Designing a minibinder against a Daphnia phosphatase

The target was dual specificity protein phosphatase 23-like isoform X2, from Daphnia carinata.

Target sequence: MCSTTPKNFSWLEDGKIAALAFPDKREDLEFLANHGIRYLVTLTKELKPNTEEVPALIVVNICVDDYCTFTMEQVQQFIGICEKALEENQGVAVHCRAGIGRTGTLLACYLCLLVLTPQPVGTCLNS

Starting binder sequence: QSSFALALRMLEAMSPDQQARARDLIIRFAKFLIRQGEYEEVERVAEERLAQVPESRRELKRVLSEVLQEVRKEIRRVLQ

Predicted complex (target, then binder):
């Protein structure tokens, strides 16, 4: 039962928000659950993780087309997931295919909205 | 088109007070991208955006200068 780090896994906020490539193996999903992640946000419509064997994970799909930016509604949906996770003292992981493109775009939008809306989002990102 | 370019474009649209508050978040995001291997794109975008800042936008220029400084520091750390 090795705790191999999933592909391109990294924390944006330690213990709170992480990004990774598509977690296509049960071991990847178990790693997420074992590192405090409750919510797995999937940004792809073509790649859906099979979490039947890791019921501790809750999958939320915020599907975005290739080459498209996220809508404000989608970014606010992500913020809402982060707020819920924070209240439960749980983490969030976000993935797309490689964990770089669409994932990075969502995180950029998330960070900038935190600055533009001074209401706390539960301070998922401490400085 | 990159996620970092988007982040800096949004920073440029902020007020000076918002830009000051965003500084540490932008730096953290840049470091996150660098650790994922996107260091060339992050540095290029930071340099490009800083070069285009008019002198009258003092706070933006200060923040982008600091971002670029931290970007270069992190890249050296990662490539060491």
């Amino acid at each position: 039962m090795c705790s191999t780090t999933p592909k391109n896994f990294s924390w944006l906020e330690d213990g709170k928000i992480a990004a990774l490539a598509f977690p296509d193996k049960r071991e990847d999903l178990e790693f997420l659950a074992n590192h405090g992640i409750r919510y797995l946000v999937t940004l792809t419509k073509e790649l859906k993780p099979n979490t039947e064997e890791v019921p501790a994970l809750i999958v939320v799909n915020i599907c975005v087309d290739d080459y498209c930016t996220f809508t404000m509604e989608q970014v606010q949906q992500f913020i809402g997931i982060c707020e819920k996770a924070l209240e439960e003292n749980q983490g969030v992981a976000v993935h797309c295919r490689a964990g770089i493109g669409r994932t990075g775009t969502l995180l950029a939008c998330y960070l900038c909205l935190l600055v533009l809306t001074p209401q706390p989002v539960g301070t998922c990102l401490n400085s | 088109q990159s996620s970092f370019a988007l982040a800096l474009r949004m920073l440029e649209a902020m007020s000076p007070d918002q830009q000051a508050r965003a500084r540490d978040l932008i730096i953290r995001f840049a470091k996150f991208l660098i650790r994922q291997g996107e260091y060339e794109e992050v540095e290029r975008v930071a340099e490009e955006r800083l070069a285009q800042v008019p002198e009258s936008r003092r706070e933006l220029k200060r923040v982008l200068s600091e971002v670029l400084q931290e970007v270069r520091k992190e890249i050296r750390r990662v490539l060491q």

All structures here were predicted, and all verdicts on binding were computed from them rather than measured.

We began with M14F/L60G, in a loop and in helix 4 of the binder. Predicted binding was essentially unchanged. One replacement brought in an aromatic ring and the other removed a side chain, but the binder could not be placed reliably on the target with or without them. The starting design remained the parent, the best design so far and the base for the next round.

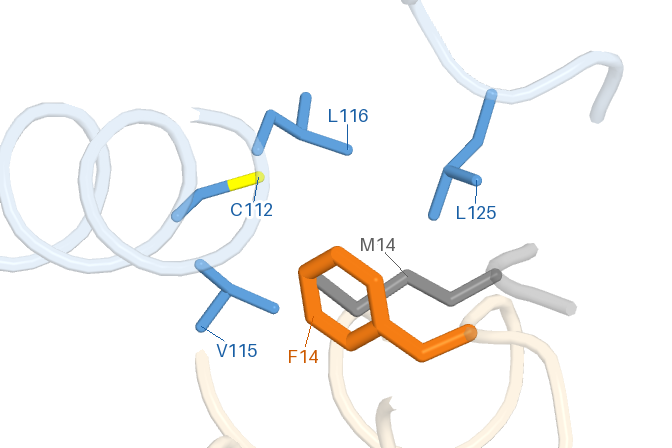
M14F with target C112, V115, L116 and L125, showing the old side chain in gray, the new one in orange and the target's residues in blue. Only one of the repeated predictions is pictured each time, with dashes for its possible hydrogen bonds; the text goes by what most predictions agree on, which may be fewer bonds.

Round two made F29D/F32L in helix 2, and the predicted effect was negative. Two aromatic rings gave way to a short acid and a smaller hydrophobic group, which may have cost useful nonpolar surface. Neither design had a dependable binding geometry, though, so we had no contacts to test that idea against.

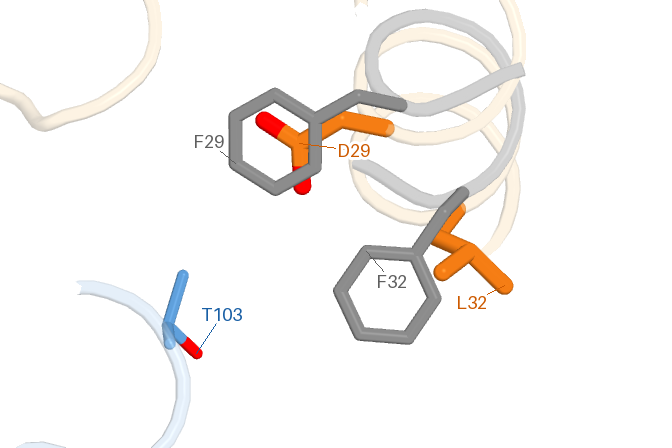
F29D/F32L with target T103, the old binder superimposed on the new pose.

Next came L6N/D24H/F29Y, spanning helices 1 and 2, which was predicted to be harmful. A leucine became polar, an acid became histidine, and the ring at binder position 29 acquired a hydroxyl. With the binder's placement still uncertain, the loss could not be traced to any one of them.

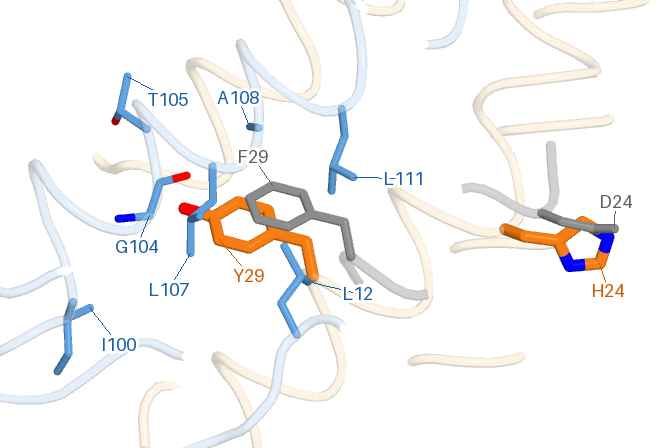
F29Y and D24H with target residues including L12, L107, A108 and L111.

In round four, L25V in helix 2 was predicted to be harmless, with no real gain either. The variant did take up a definite position, in which its valine rested against target L111 and V115, a nonpolar side chain on a nonpolar stretch of helix. That gave us contacts to look at, but the replacement was not kept.

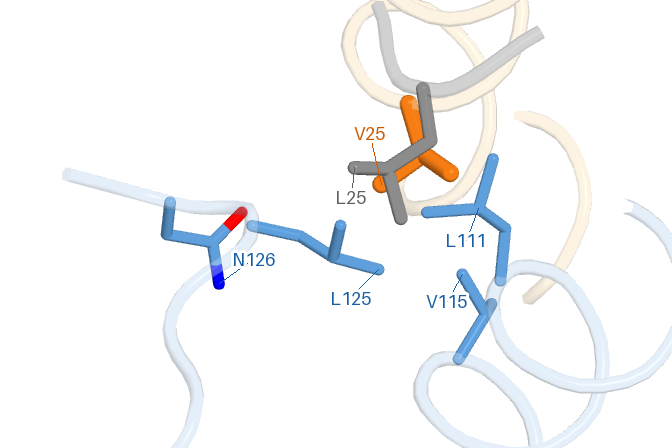
L25V with target L111, V115, L125 and N126.

Round five combined L6R/F29M/F32T, and predicted binding was reduced. Helix 1 gained a positive charge, while helix 2 traded two rings for a flexible methionine and a small polar threonine. A less hydrophobic surface was a possible cause, but the models were too uncertain to show it.

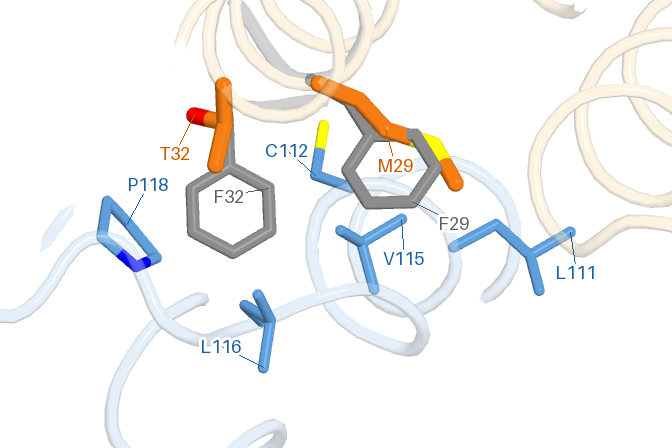
F29M and F32T with target L111, C112, V115 and L116, the old binder overlaid on the new pose.

A22L/R28Q/Q36N, all within helix 2, followed and was expected to hurt. It added bulk at the first site, removed a charge at the second and shortened an amide side chain at the third. No trustworthy interface emerged to tell us which change mattered.

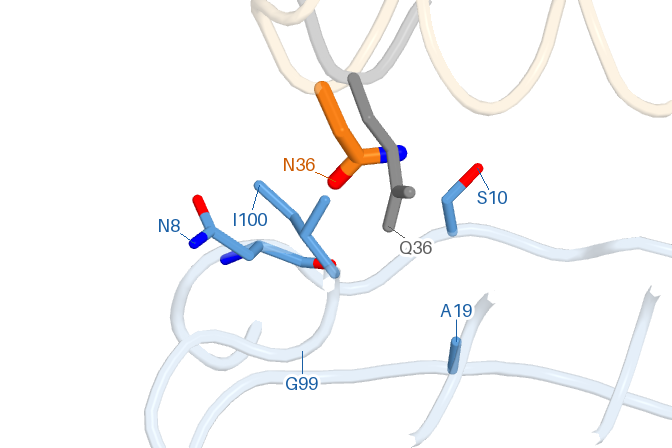
Q36N with target N8, S10, A19, G99 and I100.

Round seven tried A22S alone, and it was predicted to destabilize the complex. Serine is more polar than alanine and less inclined to form a helix. Either property might have counted in helix 2, although there were no reliable contacts to explain the result.

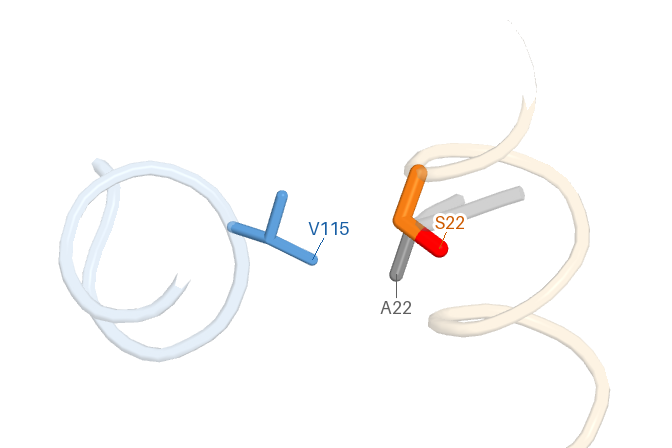
A22S with target V115.

For R28Y, in round eight, the predicted effect was negative. A long, positively charged side chain on helix 2 became a neutral aromatic one. Once again the binder had no settled position, so the reason stayed open, and the starting design was still the parent.

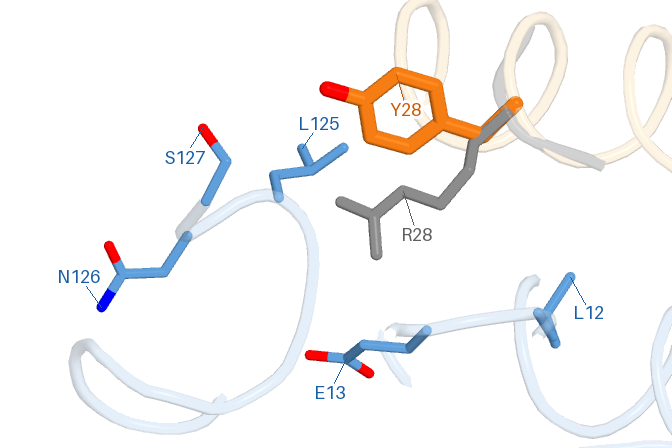
R28Y with target L12, E13, L125, N126 and S127.

Round nine made A7M in helix 1, which was predicted to stabilize the complex greatly. Where the alanine version had no clear place on the target, this one docked with its methionine against target A108, L111 and C112. Methionine is long, flexible and nonpolar, and it probably filled a patch that alanine's methyl group could not reach. Since nothing else was replaced, the credit belonged to A7M, and this design became the parent.

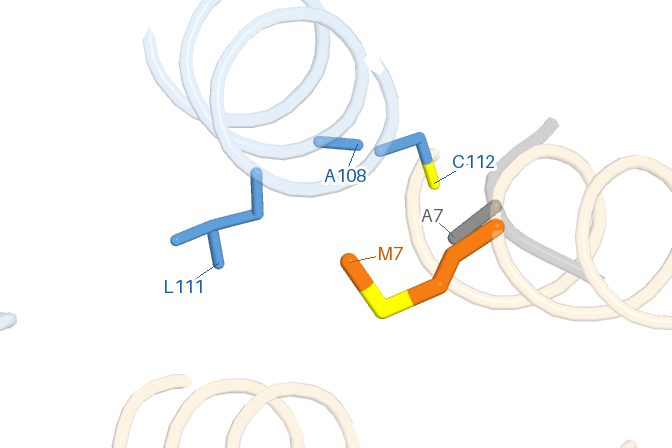
A7M with target A108, L111 and C112.

On that background, E38Q/V53A/P54S was predicted to be helpful. Binder residue 38, in helix 3, only grazed target I100, whether as glutamate or as neutral glutamine. Loop residues 53 and 54 had no consistent contact with the target before or after. The contacts therefore did not explain the gain, but all three replacements were carried forward.

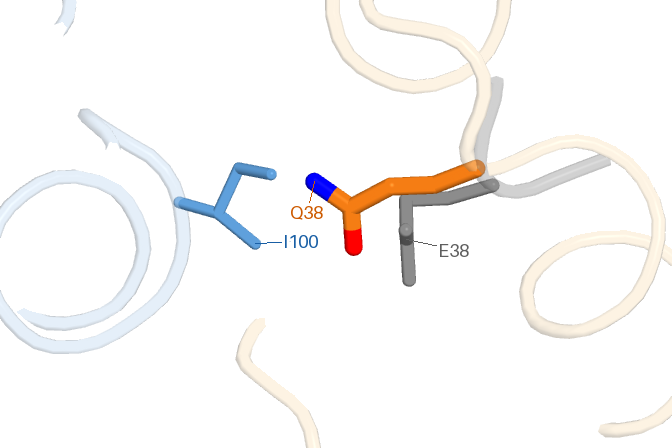
E38Q with target I100.

With R9S/L25P, in round eleven, predicted binding was improved. Binder position 9, in helix 1, made no lasting contact in either form. In helix 2, L25 had merely brushed target L111 and V115, whereas the proline sat against V115 and L125. Further along, binder R28 and F29 gained packing against target L12, and F32 gained a backbone hydrogen bond to target S10. Proline often bends a helix, so it may have let this one lie closer to the target's strand, although it was not tested alone. Both replacements joined the parent.

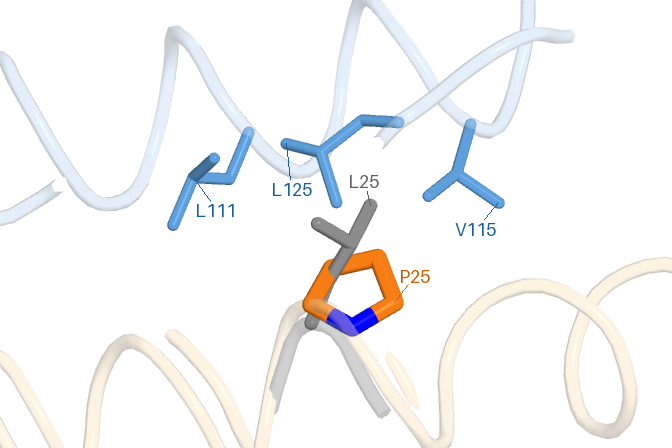
L25P with target L111, V115 and L125.

Round twelve brought S3Y/R28F/F29I, which was predicted to be very harmful. In the parent, binder S3 lay against target G104, R28 against L12, and F29 across L12, L107, A108 and L111. The variant could no longer be placed with confidence. Tyrosine may have been too large for the close approach to a glycine, or isoleucine may have covered less than the ring it replaced, but the three effects could not be separated.

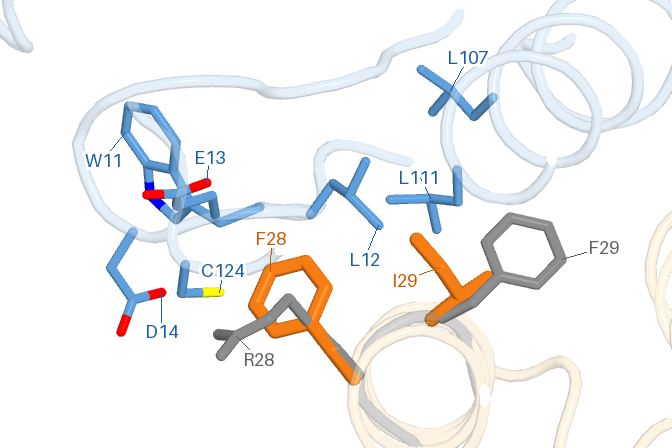
F29I and R28F with target residues including L12, E13, L107 and L111, the variant superimposed on the parent's pose.

Then came M14Q/R28E, and predicted binding was sharply reduced. The binder's loop methionine had covered target C112, V115 and L116, while glutamine reached only L116. Glutamate at position 28 gave up the arginine's contact with target L12. Binder M10, Q18 and A22 also came away from target A108, L116 and V115, respectively. A new hydrogen bond from binder R35 to the backbone of target W11, and closer packing of Q38 on target I100, did not compensate. Both new side chains were plausibly poor partners for such nonpolar surfaces.

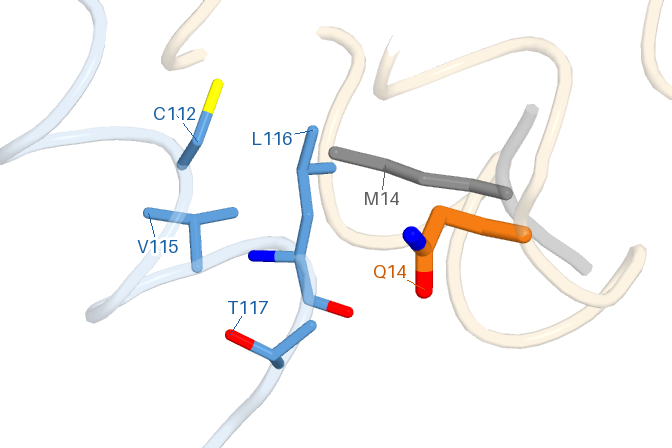
M14Q with target C112, V115, L116 and T117.

In round fourteen, M7V was predicted to destabilize the complex. Valine still met target A108 but fell short of L111 and C112, and binder M10 and M14 lost their respective contacts with target A108 and C112. Since both alanine and valine fared worse than methionine here, being hydrophobic was apparently not enough, and the side chain also needed length.

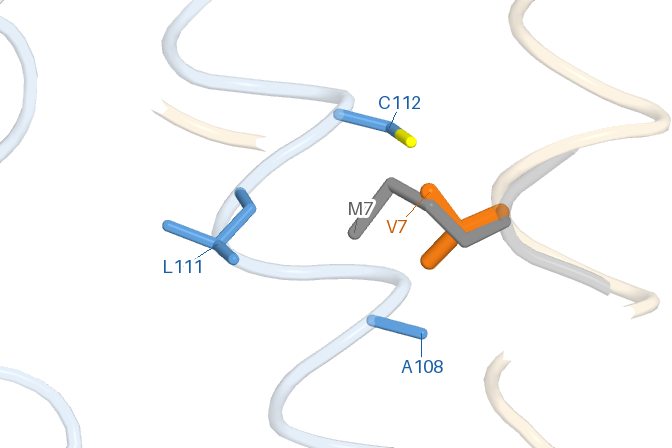
M7V with target A108, L111 and C112.

Round fifteen put L6Y/F29E/F32V into the parent, and the predicted effect was strongly negative. Binder L6 had rested on target T105, and F29 on the leucine-rich patch around L107. F32 had nestled among target S10, W11, L12, A19 and L107. After the replacements, no dependable binding geometry remained. Burying glutamate among leucines is costly, and valine is much smaller than phenylalanine, so both were reasonable suspects, though the tyrosine could have contributed too.

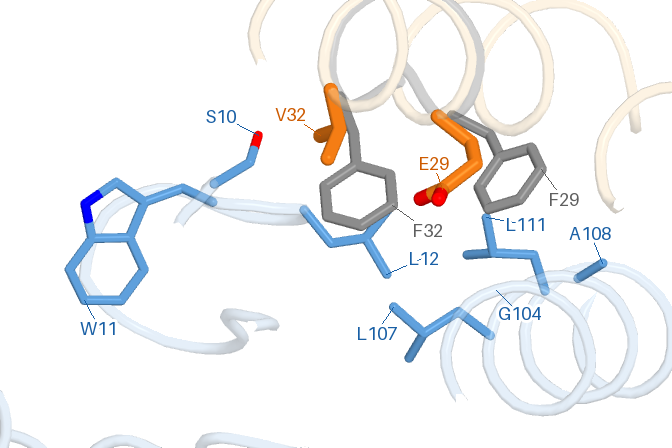
F32V and F29E with target residues including S10, W11, L12 and L107, the variant overlaid on the parent's pose.

The next pair, Q18K/A22V in helix 2, was expected to hurt. Lysine kept the glutamine's contact with target L116, while residue 22 shifted from target V115 to L116. Binder M10 picked up target C109, R21 picked up L116, and R28 exchanged its packing on L12 for a salt bridge with E13. Meanwhile binder M7 lost target L111, and M14 lost V115. The interface seemed to have slipped, with the new contacts worth less than the hydrophobic packing surrendered.

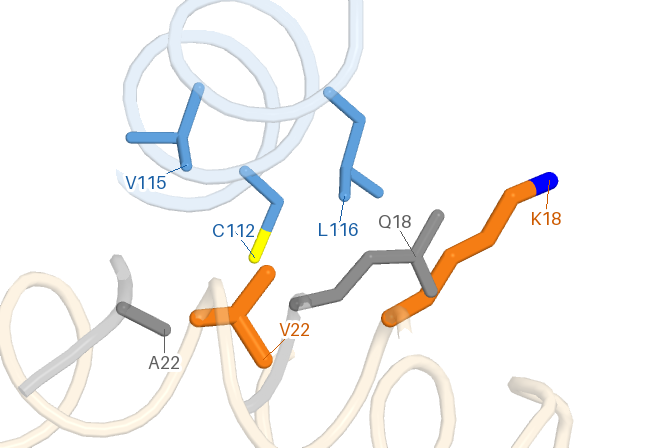
Q18K/A22V with target C112, V115 and L116.

Round seventeen, Q18F/A22Q/P25K, was predicted to destabilize the complex severely. Binder residue 18 left target L116 and only skimmed T117, and residue 22 kept just a faint touch on V115. In place of proline's packing against target V115 and L125, lysine lay on L111 and hydrogen bonded to its backbone. Binder Q36 and Q38 gained packing on target N8 and I100, but M14 lost C112 and V115, and R21 lost its hydrogen bond to the V115 backbone. The larger side chains may together have pried this end of the interface apart.

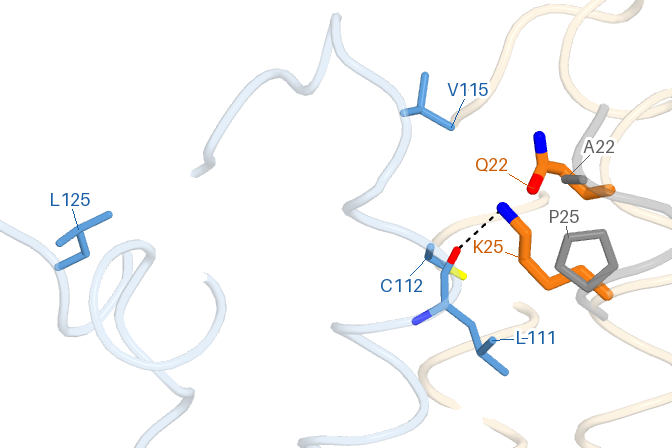
P25K and A22Q with target L111, C112, V115 and L125.

With M10L/F32Y/Q38K, in round eighteen, predicted binding was greatly reduced. Binder M10 had lain on target A108 and C112, F32 had fitted between the strands and L107, and Q38 had lightly touched I100. The variant had no reliable placement. A branched leucine, an added hydroxyl in a largely nonpolar site or a new charge could each have been responsible, and the parent was retained.

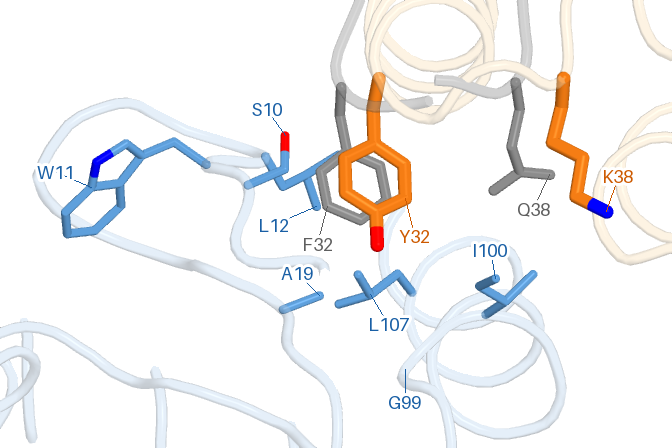
F32Y and Q38K with target residues including S10, W11, L12, A19, I100 and L107.

The best design overall was the one from round eleven, carrying A7M/R9S/L25P/E38Q/V53A/P54S. Its predicted binding was greatly improved over the start, and its interface was modelled with confidence.

Final binder sequence: QSSFALMLSMLEAMSPDQQARARDPIIRFAKFLIRQGQYEEVERVAEERLAQASESRRELKRVLSEVLQEVRKEIRRVLQ

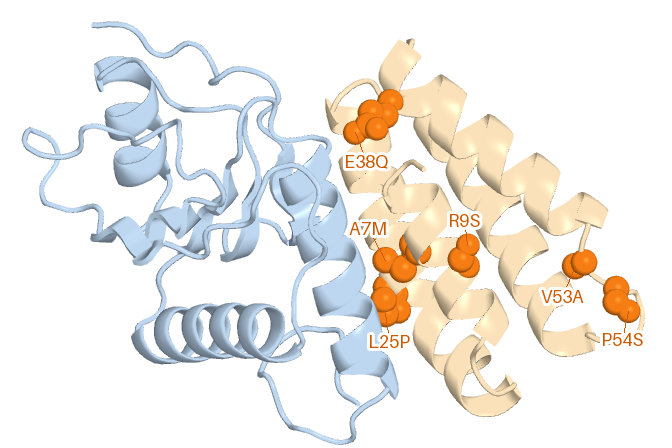
The final complex, with the target in pale blue, the binder in pale orange and the side chains that differ from the start as orange spheres.

So what did this target want from a binder? The predictions favored nonpolar cover along the target helix from G104 to L116 and over the neighboring strand from S10 to L12. The clearest preference was for a long, flexible hydrophobic side chain at binder position 7, with M10 and M14 extending that surface. On helix 2, the rings of F29 and F32 bridged the target's helix and strand, and every round that replaced either was predicted to hurt, though always alongside other replacements.

Around that core, the favored design had compact residues at binder positions 3, 22 and 25, namely serine, alanine and proline, with L6 against target T105 and Q18 against L116. Arginine was preferred at position 28, beside target L12. At the edges, binder R21 hydrogen bonded to the backbone of target V115, and Q36 to that of N8 and G99.

The predictions argued against a short side chain at position 7 and against replacing A22 or R28. Less directly, because the evidence came from combined replacements, they also disfavored bulk at position 3, lysine at 25, and polar or charged groups at 14, 29 and 32.